The target is a DUF2188 domain-containing protein from Alphaproteobacteria, with this sequence: MTARYMVGIKTNGKTSSVTVDAEDALIAALKAKQMNPAAAITYVRKHNVRGDRRHPHLEVSRDEPASTRRR

We start from this antibody Fv: VH: QVQLVQSGAEVKKPGASVKVSCKAFGYTSTNAFIHWVRQAPGQGLEWVGWIFIEDGVTKYAQKFQGRVTMTRDTSISTAYMELSRLRSDDTAVYYCARLEISPYTTAMDVWGQGTMVTVSS VL: DIQMTQSPSSVSASVGDRVTIACRASQDISYQLNWYQQRPGKAPQLLIYAASNLQSGVPSRFSGSGSGTDFTLTINSLQPEDFATYYCQQIYSRPITFGGGTKLEIK

The predicted pose of the binder on its target:
């Protein structure tokens, strides 16, 4: 029932991400906020299931959205 | 400030469908959930489901699964809820409500004015 | 599903009174509990999020407390505009559920 989510967080201008298991994107965001009360939640993204990837380049280019997330 | 404006009241016969719209005005983010919550006359609040505006992913309460469809059109900042095979106990005010992911708020902070849907023979 | 039990279901009070409304979750929901006010004929409005945080524009006579399974909304020095129905809501897991409501009436 749960899936793995990557949740973007930003604290004091510094960006990073946390990984949480949750039943959906809403619950993932709320869990991440509870774990990091001072952080702004910036995105919620479901992780792909390993082994069913159709295109390996996606993993290589996944990237640190932190560098592009400065807005 | 954000405002949600819903379409007008509907009167339907059992077995019909209804589609309610919910248009957002003001600063809006696609990093937000639009929830649908209904309230039968004299009763409490019941969650129907949500749509995440960024990707269009939906989650519905089990009792509505198979009868409800939530969609959105980001080009006009509008979310929709369609409920099919209406029954008299679907008579309620249907609200849309926003949950924007933010550093300080994790709740439905903006509500539409509600849309009365009456199902009668 | 997480059931939210509010008590009392209704309360009569006078302007100036202190009123306390309880909300109990059927399982631990940490702090993921919100409170809404619904005035007659109006949409609900957010009062308190994450158990104890006042939404912008909400008067300081409102306060929330609790965590886990037991939560409380308190209204100090009741005002005429506070006569409404109050709902708690858990947002810990799907389906999102509300308490049955507490109707606050003028005595």
């Amino acid at each position: 029932m749960t899936a793995r989510y990557m949740v973007g967080i930003k604290t004091n201008g510094k960006t990073s991400s946390v990984t949480v298991d949750a039943e959906d994107a809403l619950i993932a965001a709320l869990k991440a906020k509870q774990m990091n009360p001072a952080a702004a939640i910036t995105y919620v993204r479901k992780h792909n299931v390993r082994g069913d990837r159709r295109h390996p380049h996606l993993e290589v280019s996944r990237d640190e959205p932190a560098s592009t997330r400065r807005r | 400030q954000v405002q949600l404006v819903q379409s007008g009241a509907e009167v339907k016969k059992p077995g019909a469908s209804v589609k309610v719209s919910c248009k957002a005005f003001g600063y809006t983010s696609t990093n937000a959930f639009i929830h649908w919550v209904r309230q039968a006359p004299g009763q409490g609040l019941e969650w129907v489901g949500w749509i995440f505006i960024e990707d269009g992913v939906t989650k519905y309460a089990q009792k509505f699964q198979g009868r409800v469809t939530m969609t959105r059109d980001t080009s006009i900042s509008t979310a929709y809820m369609e409920l099919s095979r209406l029954r008299s106990d679907d008579t309620a005010v249907y609200y849309c409500a926003r949950l924007e992911i933010s550093p300080y708020t994790t709740a439905m902070d903006v509500w539409g004015q509600g849309t009365m849907v009456t199902v009668s023979s | 599903d997480i059931q939210m039990t509010q008590s009392p279901s209704s309360v009569s009070a006078s302007v100036g009174d202190r009123v306390t409304i309880a909300c109990r979750a059927s399982q631990d929901i940490s702090y993921q509990l919100n409170w809404y006010q619904q005035r007659p004929g109006k949409a609900p409005q957010l009062l308190i999020y994450a158990a104890s945080n006042l939404q912008s524009g909400v008067p300081s006579r409102f306060s929330g407390s609790g965590s886990g399974t037991d939560f409380t909304l308190t209204i100090n020095s009741l005002q005429p505009e506070d006569f409404a129905t109050y709902y708690c809501q858990q947002i810990y897991s799907r389906p999102i559920t509300f308490g049955g409501g507490t109707k606050l009436e003028i005595k």

Every structure and binding outcome here is a computational prediction, not a measurement.

Our first candidate is HC P103W, where HC and LC mean the antibody's heavy and light chains, each numbered sequentially. The proline only grazes target Lys33, Ala39 and Ala40. The variant is predicted to be affinity-lowering, so the starting design remains the incumbent, our best so far. No reliable binding mode emerges, perhaps because tryptophan is too bulky here.

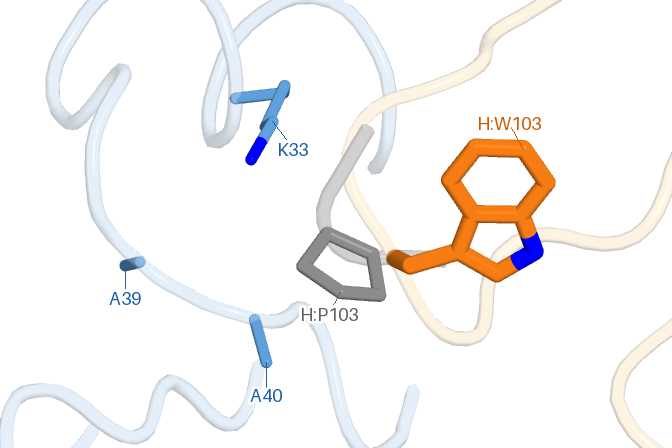
HC P103W is laid onto the earlier pose, with the old side chain gray, the new one orange, and target Lys33, Ala39 and Ala40 blue. The close-ups each come from a single predicted structure, whose polar contacts are dashed; a bond that most other predictions lack is treated as absent in the text.

Now take LC Q32F, in CDR-L1, where the glutamine brushes target Leu30 and Gln34. With this substitution, the computed verdict for binding is improvement, and we have a new incumbent. Phenylalanine packs against both of those helix residues. Its ring probably covers the leucine better than a polar amide can.

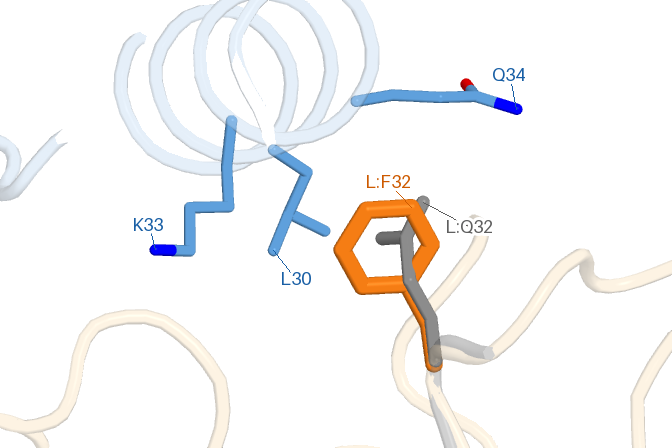
LC Q32F appears with target Leu30, Lys33 and Gln34, the old binder laid onto the new pose.

LC F32Y adds a hydroxyl to that ring, which rests on target Leu30 and Gln34. Set against the incumbent, its predicted affinity comes out far behind. There is no trustworthy pose to inspect, but the polar group may be costly to accommodate at this contact.

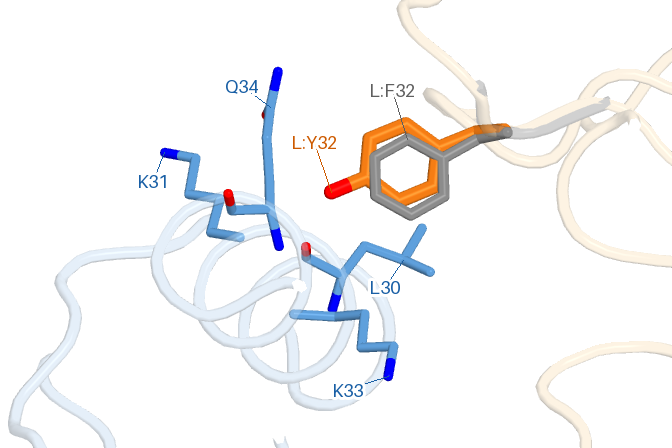
LC F32Y is laid onto the earlier pose beside target Leu30, Lys31, Lys33 and Gln34.

In CDR-H2, HC W50K replaces a tryptophan that lies against target Asp24 and Leu26. It yields what is predicted to be a much looser binder, with no settled pose. You might expect lysine to pair with the aspartate, but the broad indole surface seems to matter more.

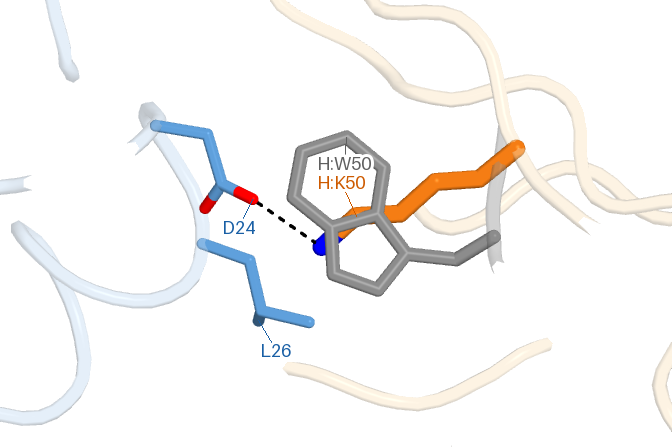
HC W50K is shown with target Asp24 and Leu26.

HC F33W enlarges a CDR-H1 ring that sits on target Ala25 and Leu26. This variant is modelled as affinity-lowering. The antibody cannot be placed with confidence, and a plausible reading is that the space at the start of the target helix fits a single ring better than two fused ones.

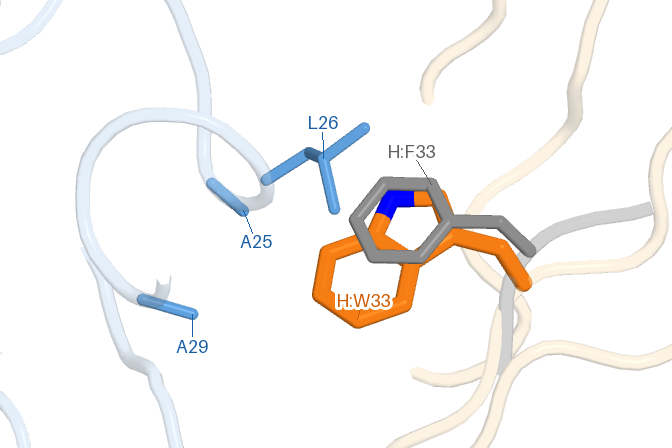
HC F33W is shown with target Ala25, Leu26 and Ala29.

The next candidate combines HC I101L, HC T106V and LC S30A. In CDR-H3, Ile101 contacts target Ile41 and Val44 and Thr106 contacts target Leu30, while LC Ser30 hydrogen-bonds to target Gln34. The predicted verdict is impairment. In a shifted pose, HC Leu101 meets target Ala29 and Ile41 but leaves Val44, HC Val106 stays on Leu30, and LC Ala30 has no lasting contact. HC Thr105 also comes away from target Ile41. Any of these losses could contribute.

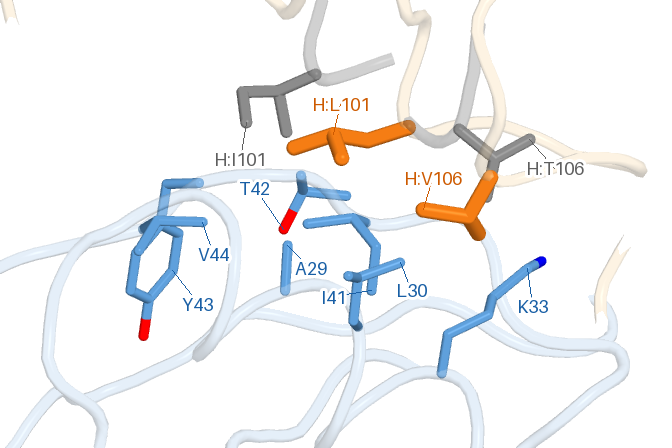
HC I101L and T106V are shown among target residues including Ala29, Leu30, Ile41 and Val44.

LC F32D puts a carboxylate where the ring meets target Leu30 and Gln34. Its computed affinity falls far behind the incumbent's, and no dependable pose is found. A short, charged side chain is presumably a poor cover for leucine.

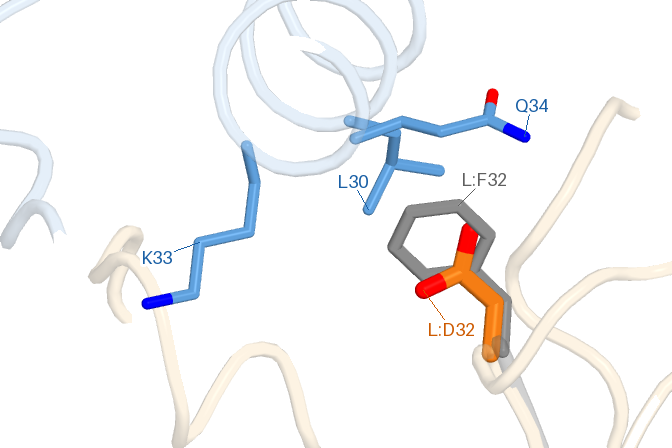
LC F32D is laid onto the earlier pose beside target Leu30, Lys33 and Gln34.

Back in CDR-H3, HC S102I changes a serine that lightly touches target Ile41 and Thr42. The prediction is a much looser binder, without a well-defined complex. Light contact need not mean spare room, and a branched hydrophobic side chain may crowd the target strand or distort the loop.

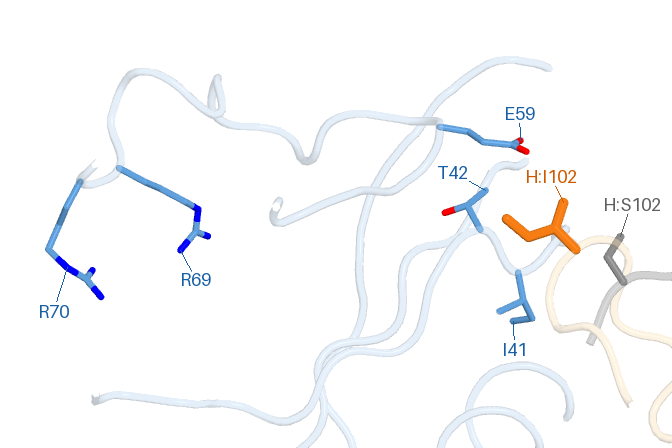
HC S102I is shown with target Ile41, Thr42, Glu59, Arg69 and Arg70.

Consider HC I101D, HC P103Q and LC Y31Q together. In the incumbent, the isoleucine rests on target Ile41 and Val44, the proline has no consistent contact, and the tyrosine hydrogen-bonds to the backbone of target Lys33. This variant is predicted to be strongly affinity-lowering, and its pose is uncertain. A charge facing two hydrophobic residues is the natural suspect, though that substitution is not tested alone.

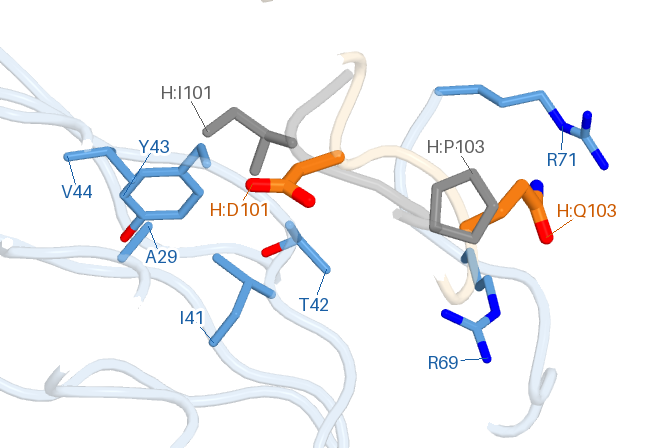
HC I101D and P103Q are laid onto the earlier pose near target residues including Ala29, Ile41 and Val44.

Another combination is HC Y104D, HC T106I and LC Y31N. HC Tyr104 has no regular partner, HC Thr106 lies on target Leu30, and LC Tyr31 makes that backbone hydrogen bond. The computed verdict is improvement, and all three substitutions enter the incumbent.

HC Asp104 now forms a salt bridge with target Lys33 and packs against Ala40, HC Ile106 keeps the Leu30 contact, and LC Asn31 makes no persistent contact. The pose moves, costing the packing of HC Lys59 and LC Arg94 against target Asp24, and of HC Thr105 against Ile41. The new charge pair and a more hydrophobic neighbour for Leu30 may outweigh those losses, but we cannot divide the credit.

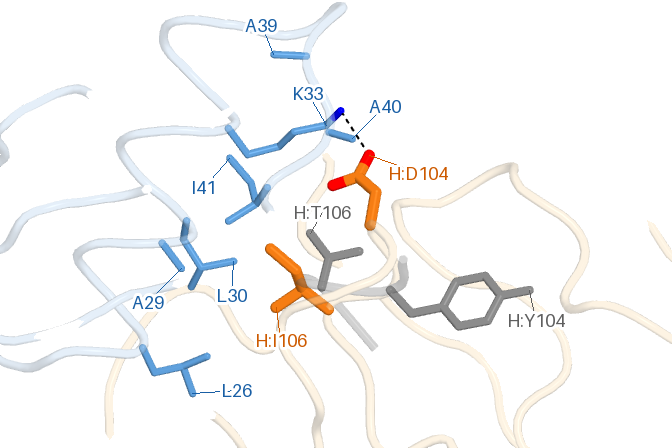
HC Y104D and T106I are shown among target residues including Leu30, Lys33 and Ala40.

HC T105P alters a CDR-H3 threonine that now has no stable contact with the target. In predicted affinity, it comes out behind the incumbent. Proline makes no stable contact either, although HC Ser102 gains a hydrogen bond to the backbone of target Ile41 and HC Ile106 reaches Lys33. The contacts do not explain this result.

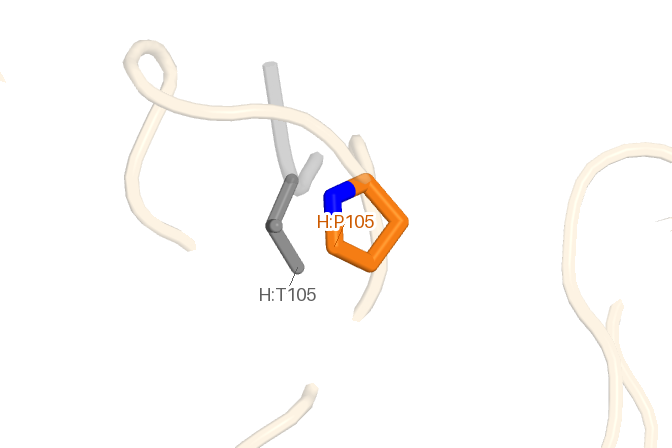
HC T105P is shown with no target residue near enough to draw.

Next come HC S102N, LC F32Y and LC R94K. The serine skims target Ile41 and Thr42, the phenylalanine covers Leu30 and Gln34, and the arginine, in CDR-L3, forms salt bridges with target Glu23 and Asp24. Together they yield a far looser binder in the prediction.

As the pose shifts, HC Asn102 packs against target Thr42 and hydrogen-bonds to its backbone, and LC Tyr32 keeps the ring's contacts while adding a hydrogen bond to Gln34. LC Lys94, however, pairs only with Asp24. Losing Glu23 may hurt, as may the tyrosine, which also fares badly alone.

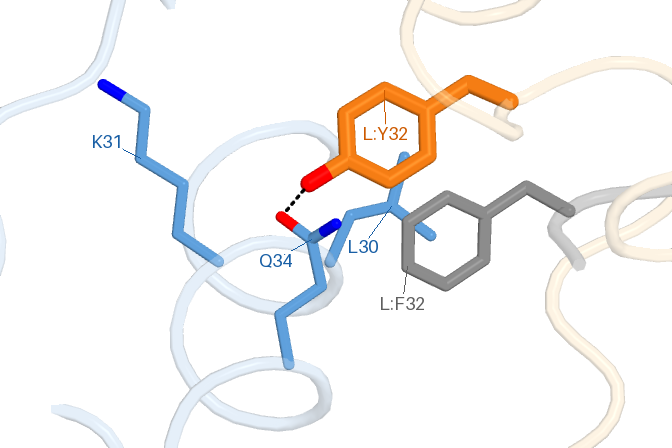
LC F32Y is shown with target Leu30, Lys31 and Gln34.

Now we have HC F52V, E54M and I106M. In CDR-H2, Phe52 lies against target Ala25 and Val44, and Glu54 just reaches target Val44 and Arg45. HC Ile106 sits on target Leu30. The variant is computed to be sharply affinity-lowering, with no credible pose. Loss of the aromatic ring could be responsible, but so could either methionine.

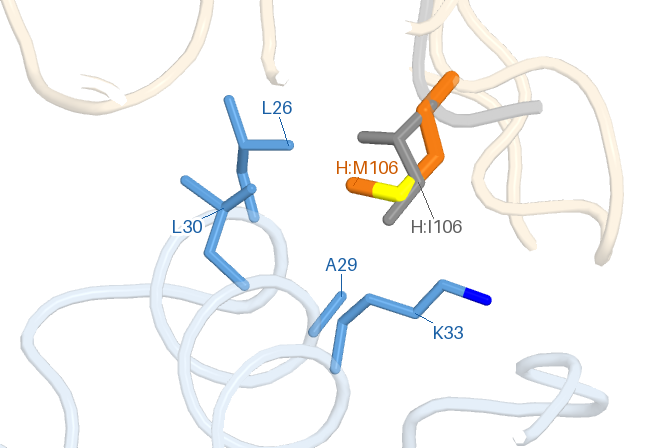
HC I106M is shown with target Leu26, Ala29, Leu30 and Lys33.

HC F33N swaps the ring on target Ala25 and Leu26 for a small amide. The predicted verdict is severe impairment, and the binding mode is unresolved. Taken with the tryptophan result, this suggests that the position needs both hydrophobic character and a particular size.

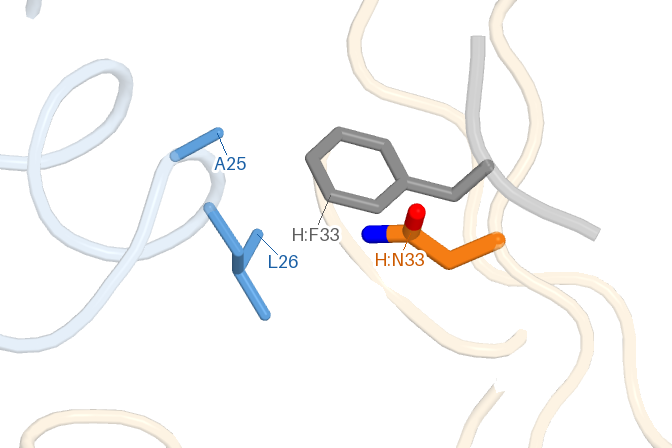
HC F33N is shown with target Ala25 and Leu26.

HC W50Y offers a different aromatic in place of the tryptophan on target Asp24 and Leu26. Its modelled affinity comes out far behind the incumbent's. Yet in the shifted pose tyrosine touches both residues and hydrogen-bonds to Asp24, and HC Lys59 regains its packing there. Contacts alone do not account for the drop, though the indole's size and shape may be what both tyrosine and lysine lack.

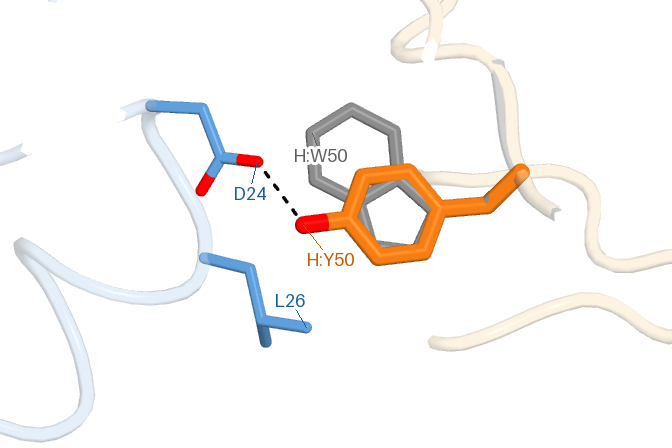
HC W50Y appears with target Asp24 and Leu26, the old binder laid onto the new pose.

HC F52I puts a branched aliphatic side chain where the ring meets target Ala25 and Val44. This is predicted to yield a much looser binder, and no convincing complex forms. Hydrophobicity is apparently not enough. The flat ring may fit the target better, or support the neighbouring antibody loops.

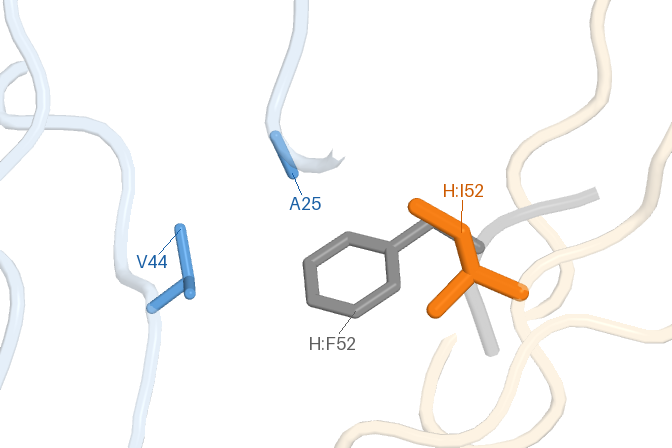
HC F52I is shown with target Ala25 and Val44.

HC P103K revisits the CDR-H3 proline, which in the incumbent only grazes target Ile41. The variant is predicted to be affinity-enhancing and becomes the incumbent. The lysine itself merely brushes target Lys33, but the pose adjusts. HC Ile101 gains target Ala29, HC Ile106 gains Lys33, and LC Asn31 hydrogen-bonds to Gln34, while HC Asn31 loses its packing on Tyr43 and HC Phe52 leaves Ala25. The benefit is probably indirect: lysine may let the loop resettle in a way that rigid proline and bulky tryptophan do not.

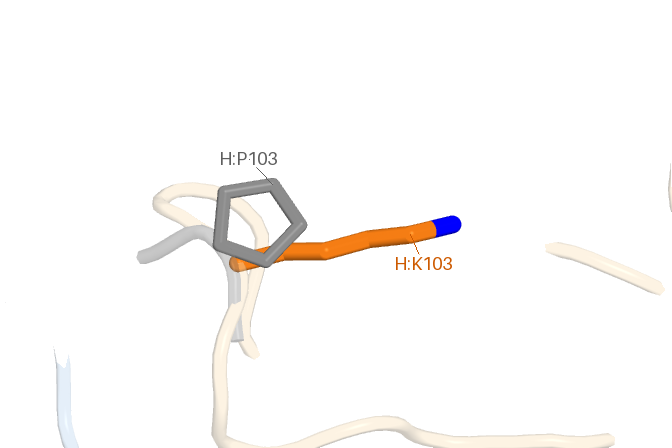
HC P103K appears with the old binder laid onto the new pose and no target residue near enough to draw.

That is the best design overall, predicted to bind far better than the start. It carries HC P103K, Y104D and T106I with LC Y31N and Q32F, and its sequence is: VH: QVQLVQSGAEVKKPGASVKVSCKAFGYTSTNAFIHWVRQAPGQGLEWVGWIFIEDGVTKYAQKFQGRVTMTRDTSISTAYMELSRLRSDDTAVYYCARLEISKDTIAMDVWGQGTMVTVSS VL: DIQMTQSPSSVSASVGDRVTIACRASQDISNFLNWYQQRPGKAPQLLIYAASNLQSGVPSRFSGSGSGTDFTLTINSLQPEDFATYYCQQIYSRPITFGGGTKLEIK

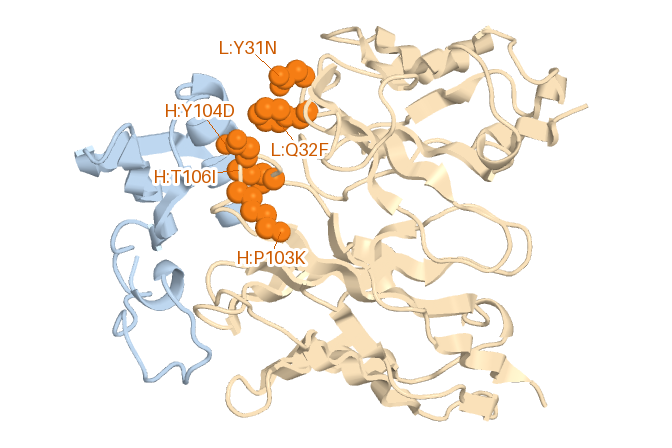
The whole final complex shows the target in pale blue, the binder in pale orange, and the side chains that differ from the start as orange spheres.

So what does this target want? The predictions favor closely fitted hydrophobic cover for its helix. HC Phe33, Trp50 and Leu99 gather around target Leu26, LC Phe32 and HC Ile106 cover Leu30, and LC Ile91 spans both. On the target strand, HC Ile101 meets Ile41 and Val44, while HC Asn31 hydrogen-bonds to the Thr42 backbone.

Around that core, the favored design has complementary charges: LC Arg94 for target Glu23 and Asp24, HC Asp104 for Lys33, and HC Glu54 for Arg71. Small polar side chains add hydrogen bonds, from LC Ser30 and Asn31 to target Gln34 and from LC Ser93 to Glu23. The predictions also prefer HC Phe52, Ser102, Lys103 and Thr105, although none is a main contact in the final model.

They argue against resizing or removing the rings at HC 33, 50 and 52, adding a hydroxyl or a negative charge at LC 32, and placing isoleucine at HC 102, tryptophan at HC 103 or proline at HC 105. An extra hydrogen bond is no guarantee of better predicted binding here, so preserve the fit of the aromatic rings first.